Target, G-I-Y Y-I-G endonuclease: MAAHYVYRVFDRDGRLIYVGCTKNLFGRLRSHEINSWWAYQAARVTSKVYPDKRSGRDAECAAIRSERPRWNLFGRGSREMWTADEYADYVIACLNLSEPMTPYRLTRLQNLARHYRNRFGRELPVPIPESAA

Starting minibinder: MTEEEEKKIVLALMFAEALGDDEIVAAIQSEPGLSLSIDLAEFREANAYMDSEEFKALSKEEKNKRIKELIGDENMQKLLDEAIKEKAKKYQ

Folding the sequences together gives this model.
């Protein structure tokens, strides 16, 4: 049985922005640096070791539900809790970030809009840009 | 555990994971409830070094030597030995 890390990512202001679970902590953090649009906000990570995957996943889910990290949309606990309005508020927060509208950021926003439409049967209350600036 | 000791454990885990040393990673991870705090500025600096073409071209033995030089090999070895000893106690 492989031990698993449950990790918490914090921004420079100490706000919790992401919770995850992995058997390869540093490989996963490197993947976030490349693939996660919020990585540029990340300043500190805490982690705790769990003896197996099940205990790690349970702790991850509980942490997402109780601590409501800002950017977890696709975690099991996060998906189960988000109403259409909460999801829309999350996307609006992502849209209103002061960072440049890179092609990567635009693609992620468009994917969120598609997921919202598919899940809730309606369009987001705000438009997503059609092209990167 | 002091902040300095915690940083050394984090570095030891980072390098052991990067080198594919599964026994050392498992030994460090065997401490139930072990909590670590990682400064991402320091993490990014270590990653940039490990991703450099110079480092990637090194043999496994040369990588081990460079990593020990970078973080203080005696302190790294003491921390790894202590983690392995605590793992042995856990399984008694």
């Amino acid at each position: 049985m492989a031990a698993h890390y449950v990790y918490r990512v914090f921004d420079r202001d100490g706000r919790l922005i992401y919770v995850g679970c992995t058997k390869n902590l540093f490989g996963r953090l490197r993947s976030h640096e490349i693939n996660s649009w919020w990585a540029y906000q990340a300043a500190r990570v805490t982690s705790k070791v769990y003896p197996d995957k099940r205990s790690g996943r349970d702790a991850e889910c509980a942490a997402i539900r109780s601590e409501r990290p800002r950017w977890n949309l696709f975690g099991r606990g996060s998906r189960e809790m988000w109403t259409a309005d909460e999801y829309a508020d999350y996307v609006i927060a992502c849209l209103n970030l002061s960072e440049p509208m890179t092609p990567y950021r635009l693609t992620r926003l468009q994917n969120l809009a598609r997921h919202y439409r598919n899940r809730f049967g309606r369009e987001l209350p705000v438009p997503i840009p059609e092209s990167a600036a | 555990m002091t902040e300095e000791e915690e940083k050394k454990i984090v570095l030891a885990l980072m390098f052991a994971e990067a080198l594919g040393d599964d026994e050392i990673v498992a030994a460090i991870q065997s401490e139930p409830g072990l909590s670590l705090s990682i400064d991402l500025a320091e993490f990014r600096e270590a990653n940039a070094y490990m991703d450099s073409e110079e480092f990637k071209a090194l043999s496994k033995e040369e990588k081990n030597k460079r990593i020990k030089e970078l973080i203080g090999d005696e302190n790294m070895q003491k921390l790894l030995d202590e983690a392995i000893k605590e793992k042995a106690k856990k399984y008694q």

All structures and outcomes here are computed predictions, and none has been confirmed by experiment.

Step 1 makes the edit I38->V in the binder's strand, where I38 rests against target F26 and V45 and pairs with the V45 backbone. The design ranks about level with the start, which remains the reference for comparison. V38 keeps the pairing and the F26 contact but no longer packs with V45, and binder Q29 loses a hydrogen bond to target Y5. Isoleucine's extra methyl group appears dispensable.

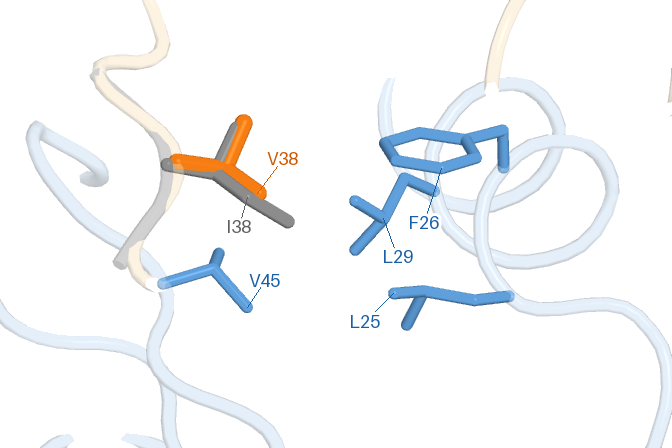
I38->V beside target L25, F26, L29 and V45, with the old side chain gray, the new one orange and target residues blue. Dashes in these pictures mark polar contacts in a single prediction; the text counts only contacts that most of the models share.

Step 2 tries L36->M on the same strand. Binder L36 meets the target only through a backbone hydrogen bond with S47. The edit is expected to reduce affinity. M36 retains that bond and even reaches target Y5, so the contacts do not explain the loss. Branched leucine may support the local structure better than flexible methionine.

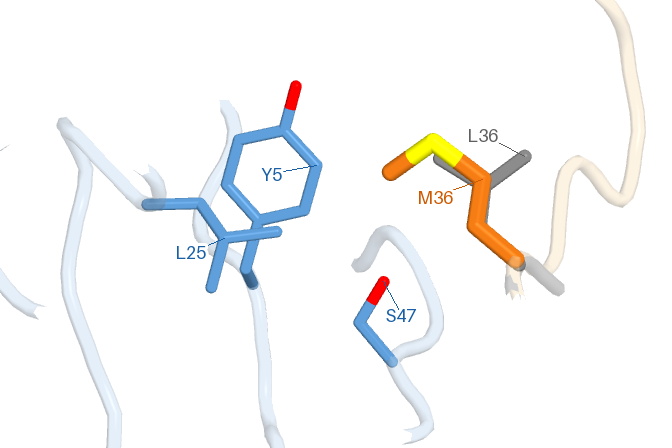
L36->M with target Y5, L25 and S47.

Step 3, L36->H, again replaces the leucine paired with target S47. This design ranks far worse than the reference. The backbone bond survives, which points to the side chain: a polar ring may sit poorly where leucine fits. L36 stays.

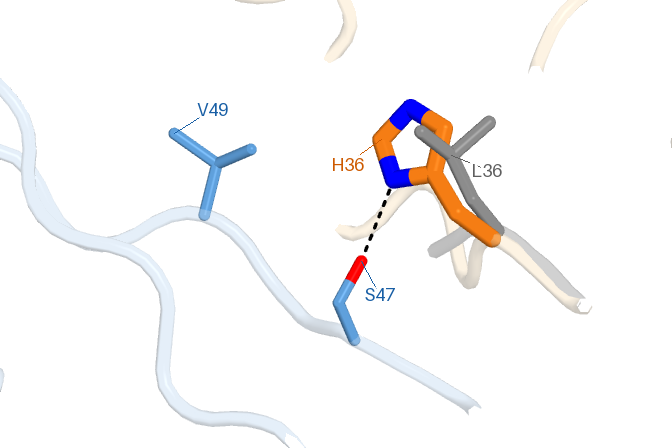
L36->H near target S47 and V49.

Step 4 introduces L13->K in the binder's first helix, where L13 lies against target F26. A large drop in affinity is predicted. K13 still touches F26, but binder E17 loses its contact with target N24 and its hydrogen bonds to the L25 and G27 backbone. A charge in this hydrophobic patch probably disturbs the glutamate one helical turn away.

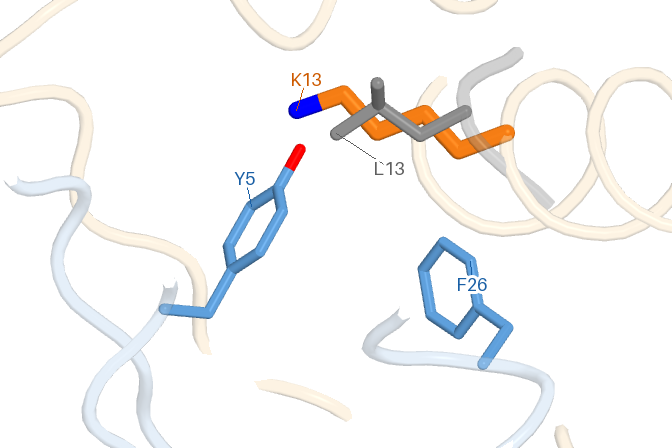
L13->K with target Y5 and F26.

Step 5 is E17->I. Binder E17 touches target N24 and F26 and hydrogen-bonds to the backbone of L25, F26 and G27. The result ranks far worse. I17 keeps only the F26 contact, and binder Q29, I38 and N47 each lose an interaction too. A carboxylate can accept hydrogen bonds from the exposed amides at the start of a helix, and isoleucine's inability to do so likely loosens the wider interface.

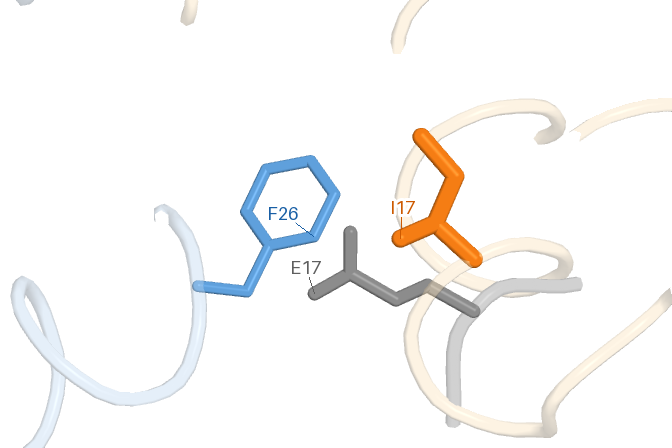
E17->I at target F26, with the old binder superimposed on the new pose.

Step 6 combines E17->D, L36->H and I38->A, changing the glutamate at target N24 to G27, the partner of target S47, and the residue against target F26 and V45. Together they are expected to reduce affinity sharply. The binder cannot be placed reliably, so there are no new contacts to read. L36->H is already damaging alone, and the shares of the two shortened side chains are unknown.

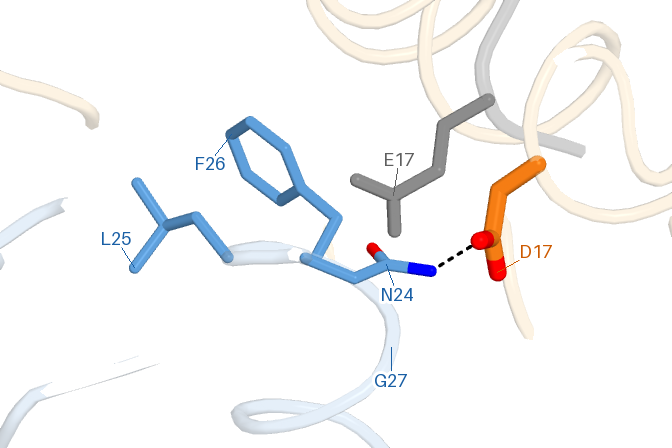
E17->D with target N24, L25, F26 and G27.

Step 7 makes L40->M in the binder's third helix. L40 nestles against target A42, A43, R44 and V45 and shares a backbone hydrogen bond with A43. The design ranks better and becomes the reference. M40 preserves all these contacts, while binder D39 gains a salt bridge to target R44. The longer, unbranched side chain may settle more easily into this patch and bring its neighbour within reach of the arginine.

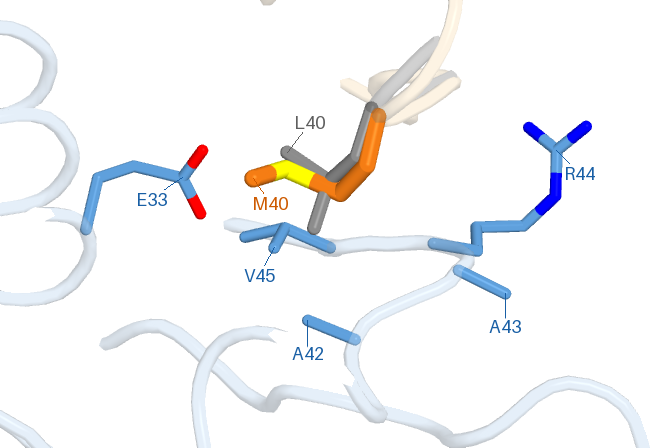
L40->M among target E33, A42, A43, R44 and V45.

Step 8 tests M40->K, replacing the methionine that now covers target A42 to V45. Predicted affinity falls steeply. K40 forms a salt bridge with target E33 but leaves target R44. Binder R44 also loses its hydrogen bond to target A42, and binder L34 its packing with target V49. The new ion pair probably cannot repay the cost of putting a charge in a mostly nonpolar site.

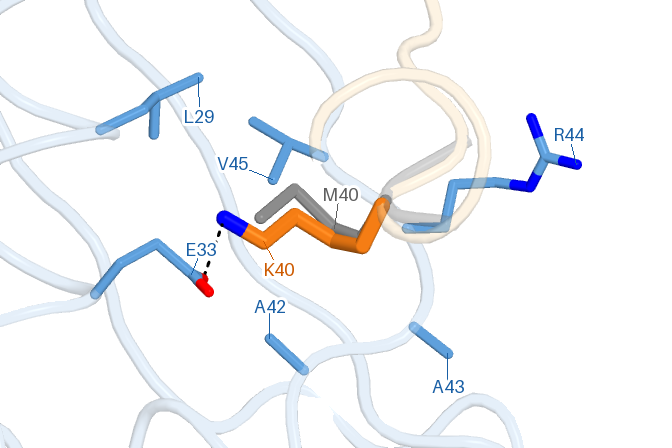
M40->K among target L29, E33 and A42 to V45.

Step 9 groups I38->V, D51->E and R66->K. Binder I38 contacts target F26 and V45. Neither D51 nor R66 touches the target consistently in this reference, although D51 pairs with target R30 in the starting design. The ranking is essentially unchanged, and the edits are not kept. V38 again gives up packing with V45, binder L34 eases off target V49, and E51 and K66 make no lasting contact. These conservative swaps seem tolerated.

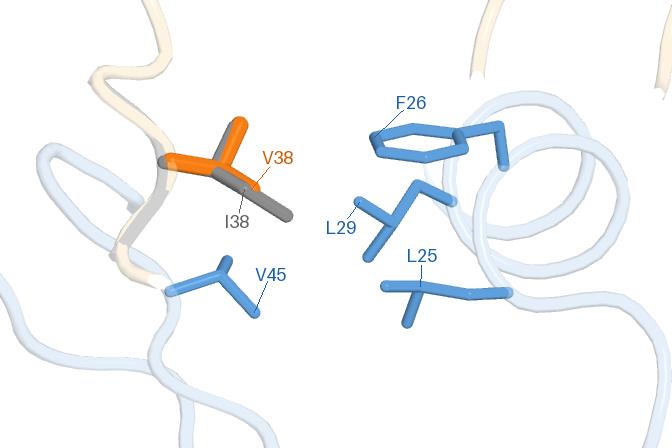
I38->V with target L25, F26, L29 and V45.

Step 10, R44->G, removes a binder arginine that forms a salt bridge with target E33 and hydrogen-bonds to the backbone of target A39 and A42. It ranks worse. G44 holds none of these, and the links from binder L34's side chain to target V49 and from binder S35 to target S47 also go. The missing polar network is the likely cause, though glycine may also weaken the helix.

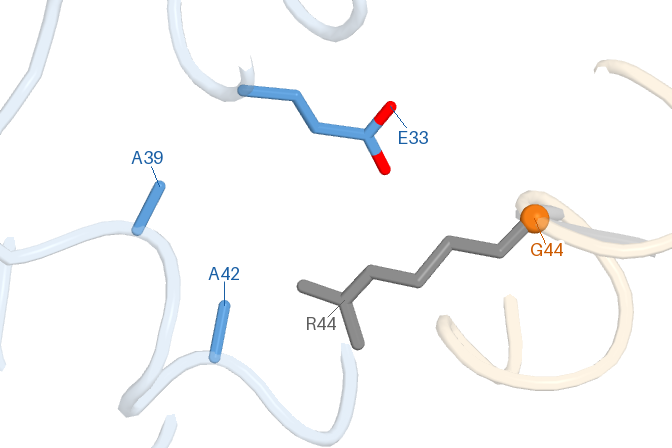
Binder R44->G opposite target E33, A39 and A42.

Step 11 applies E17->R, L34->K and I38->N. In the reference, E17 engages target N24 to G27, loop residue L34 meets target V49 through backbone and side chain, and I38 lies on target F26 and V45. The combination ranks far worse. No dependable binding pose emerges. Reversing the charge that faces the target's backbone amides is a plausible cause, but the edits cannot be separated.

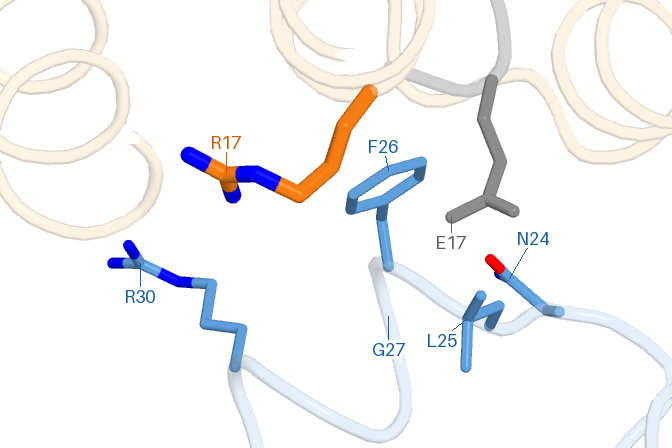
E17->R with target N24 to G27 and R30.

Step 12 makes F43->W, where binder F43 sits against target F26, L29 and R30. The edit is expected to reduce affinity. W43 keeps those partners and adds target E33, but binder E17 loses its N24 contact and its hydrogen bond to F26, and binder L34 its packing with V49. The larger ring may nudge the binder out of position.

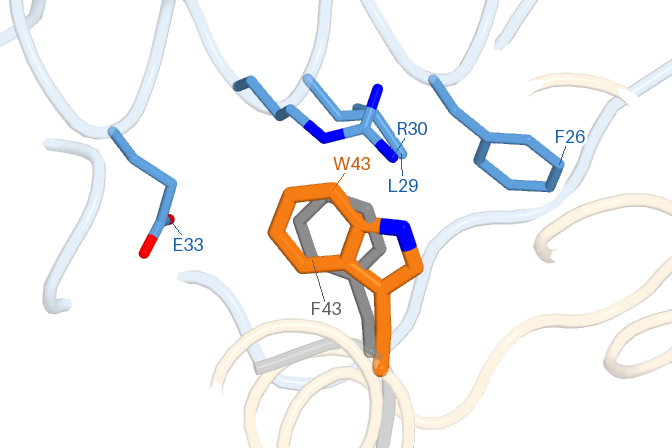
F43->W against target F26, L29, R30 and E33.

Step 13 joins L34->Q, D39->N and F43->W. The old residues supply, respectively, contact with target V49, the salt bridge to target R44, and packing with target F26, L29 and R30. The design ranks worse. Q34 keeps only its backbone bond, N39 merely grazes target A43, and W43 again reaches E33. Binder V10 leaves F26, E17 leaves N24, and Q29 trades its Y5 hydrogen bond for contact with V49. Given step 12, the tryptophan could account for the decline.

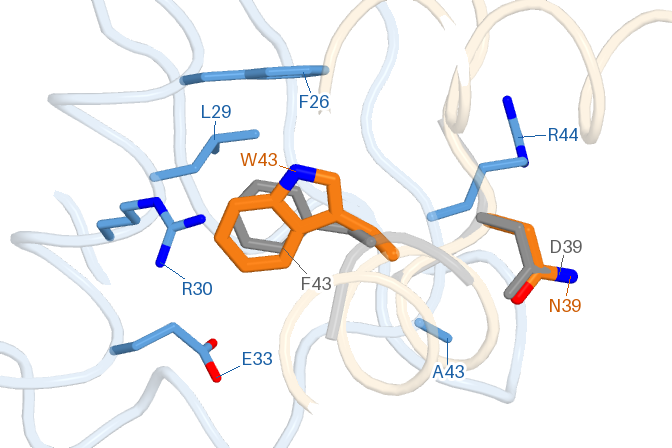
F43->W and D39->N with target F26, L29, R30, E33, A43 and R44.

Step 14 is L13->D, at a binder leucine that touches both target Y5 and F26 in this reference. Affinity is expected to be much lower. D13 retains F26 but loses Y5, and binder L34 stops packing with target V49. Since lysine also fares badly here, the position seems to need hydrophobic bulk and to reject either charge.

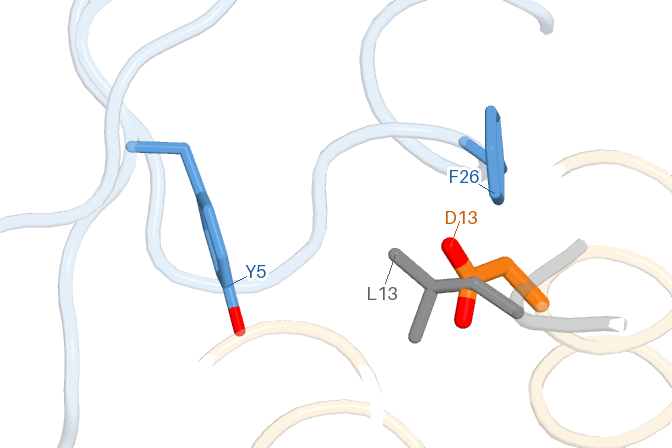
L13->D beside target Y5 and F26.

Step 15 brings together E17->F, D39->K and M40->F. These replace the hydrogen-bond partner of target L25 to G27, the salt-bridge partner of target R44, and the methionine over target A42 to V45. The variant ranks far worse. F17 touches N24 and F26 without hydrogen bonds, K39 puts a positive charge beside target R44, and F40 shifts from that arginine toward target L29 and E33. Binder L34, I38 and R44 also shed contacts. Lost bonds and repulsion may both contribute, but no edit is isolated.

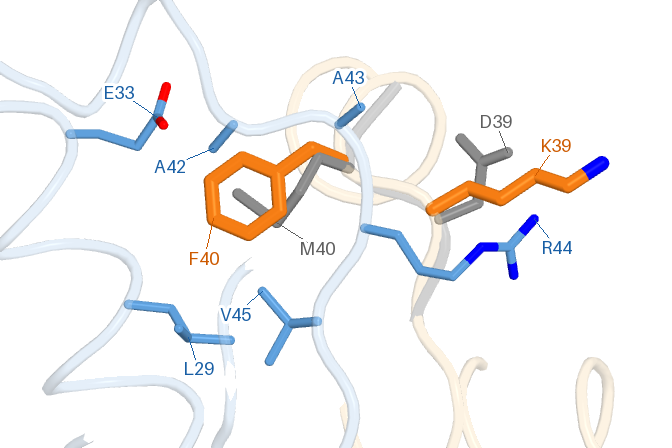
M40->F and D39->K with target L29, E33 and A42 to V45.

Step 16 makes S37->Y, M40->E and F43->V. Binder S37 hydrogen-bonds to target R44, M40 covers target A42 to V45, and F43 meets target F26, L29 and R30. The set is predicted to reduce affinity greatly. Y37 leans on target R44 and T46 without the hydrogen bond, E40 lies near the like-charged target E33, and V43 reaches only F26. Binder D39's salt bridge is among the other losses. Repulsion and thinner packing probably act together.

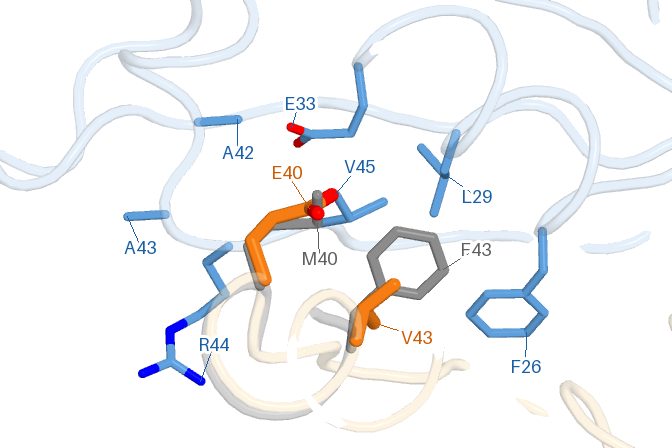
M40->E and F43->V with target F26, L29, E33 and A42 to V45.

Step 17 combines F15->I, L34->G and D51->E. Of the old residues, only L34 contacts the target consistently, through packing and a backbone bond with V49. The design ranks better and becomes the reference. G34 keeps the backbone bond, while I15 and E51 have no stable target partner. Salt bridges appear from binder E6 to target R44 and from binder E17 to target R30, and binder Q29 moves its hydrogen bond from target Y5 to S47. Binder V10 leaves F26, and binder S35 loses its bond to S47. A small resettling of the binder may explain the gain, but no single edit can take the credit.

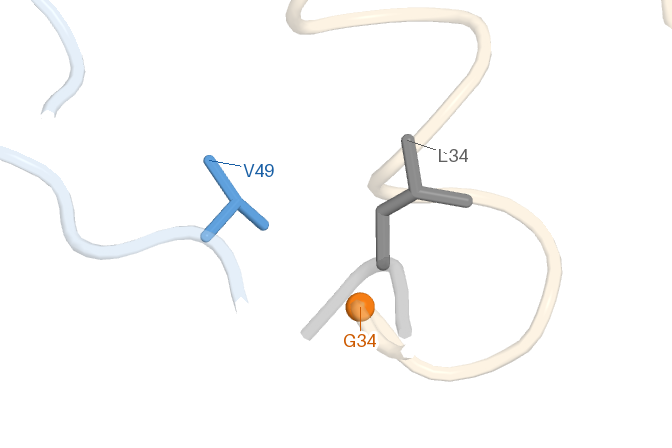
L34->G next to target V49.

The best design overall is that of step 17, carrying F15->I, L34->G, L40->M and D51->E. It ranks far better than the start, and its interface is predicted with confidence.

Final sequence: MTEEEEKKIVLALMIAEALGDDEIVAAIQSEPGGSLSIDMAEFREANAYMESEEFKALSKEEKNKRIKELIGDENMQKLLDEAIKEKAKKYQ

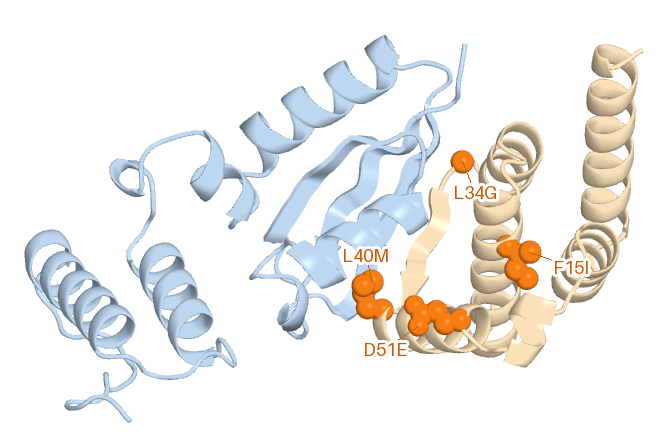
The whole final complex, with the target pale blue, the binder pale orange and side chains that differ from the start as orange spheres.

The predictions favor a binder that pairs its backbone with the target's strand, using positions 34, 36, 38 and 40 against target V49, S47, V45 and A43, and that surrounds target F26 with the hydrophobic side chains of L13, M14, I38 and F43. Among the residues tried, methionine does best at binder position 40, phenylalanine at 43 and leucine at 36. Position 38 accepts isoleucine or valine, and 34 can be glycine, at least alongside the accompanying edits.

Around this core, the favored polar groups are a glutamate at binder position 17 for the backbone of target L25 to G27, and an arginine at 44 for target E33 and the A39 and A42 backbone. The best design also offers E6, S37 and D39 to target R44, and E17 and N47 to target R30. The predictions disfavor charges at binder positions 13 and 40, histidine or methionine at 36, a larger ring at 43, and removal of the polar side chains at 17 or 44. An added contact is not enough by itself, since M36, K40 and W43 each gain one and still rank worse.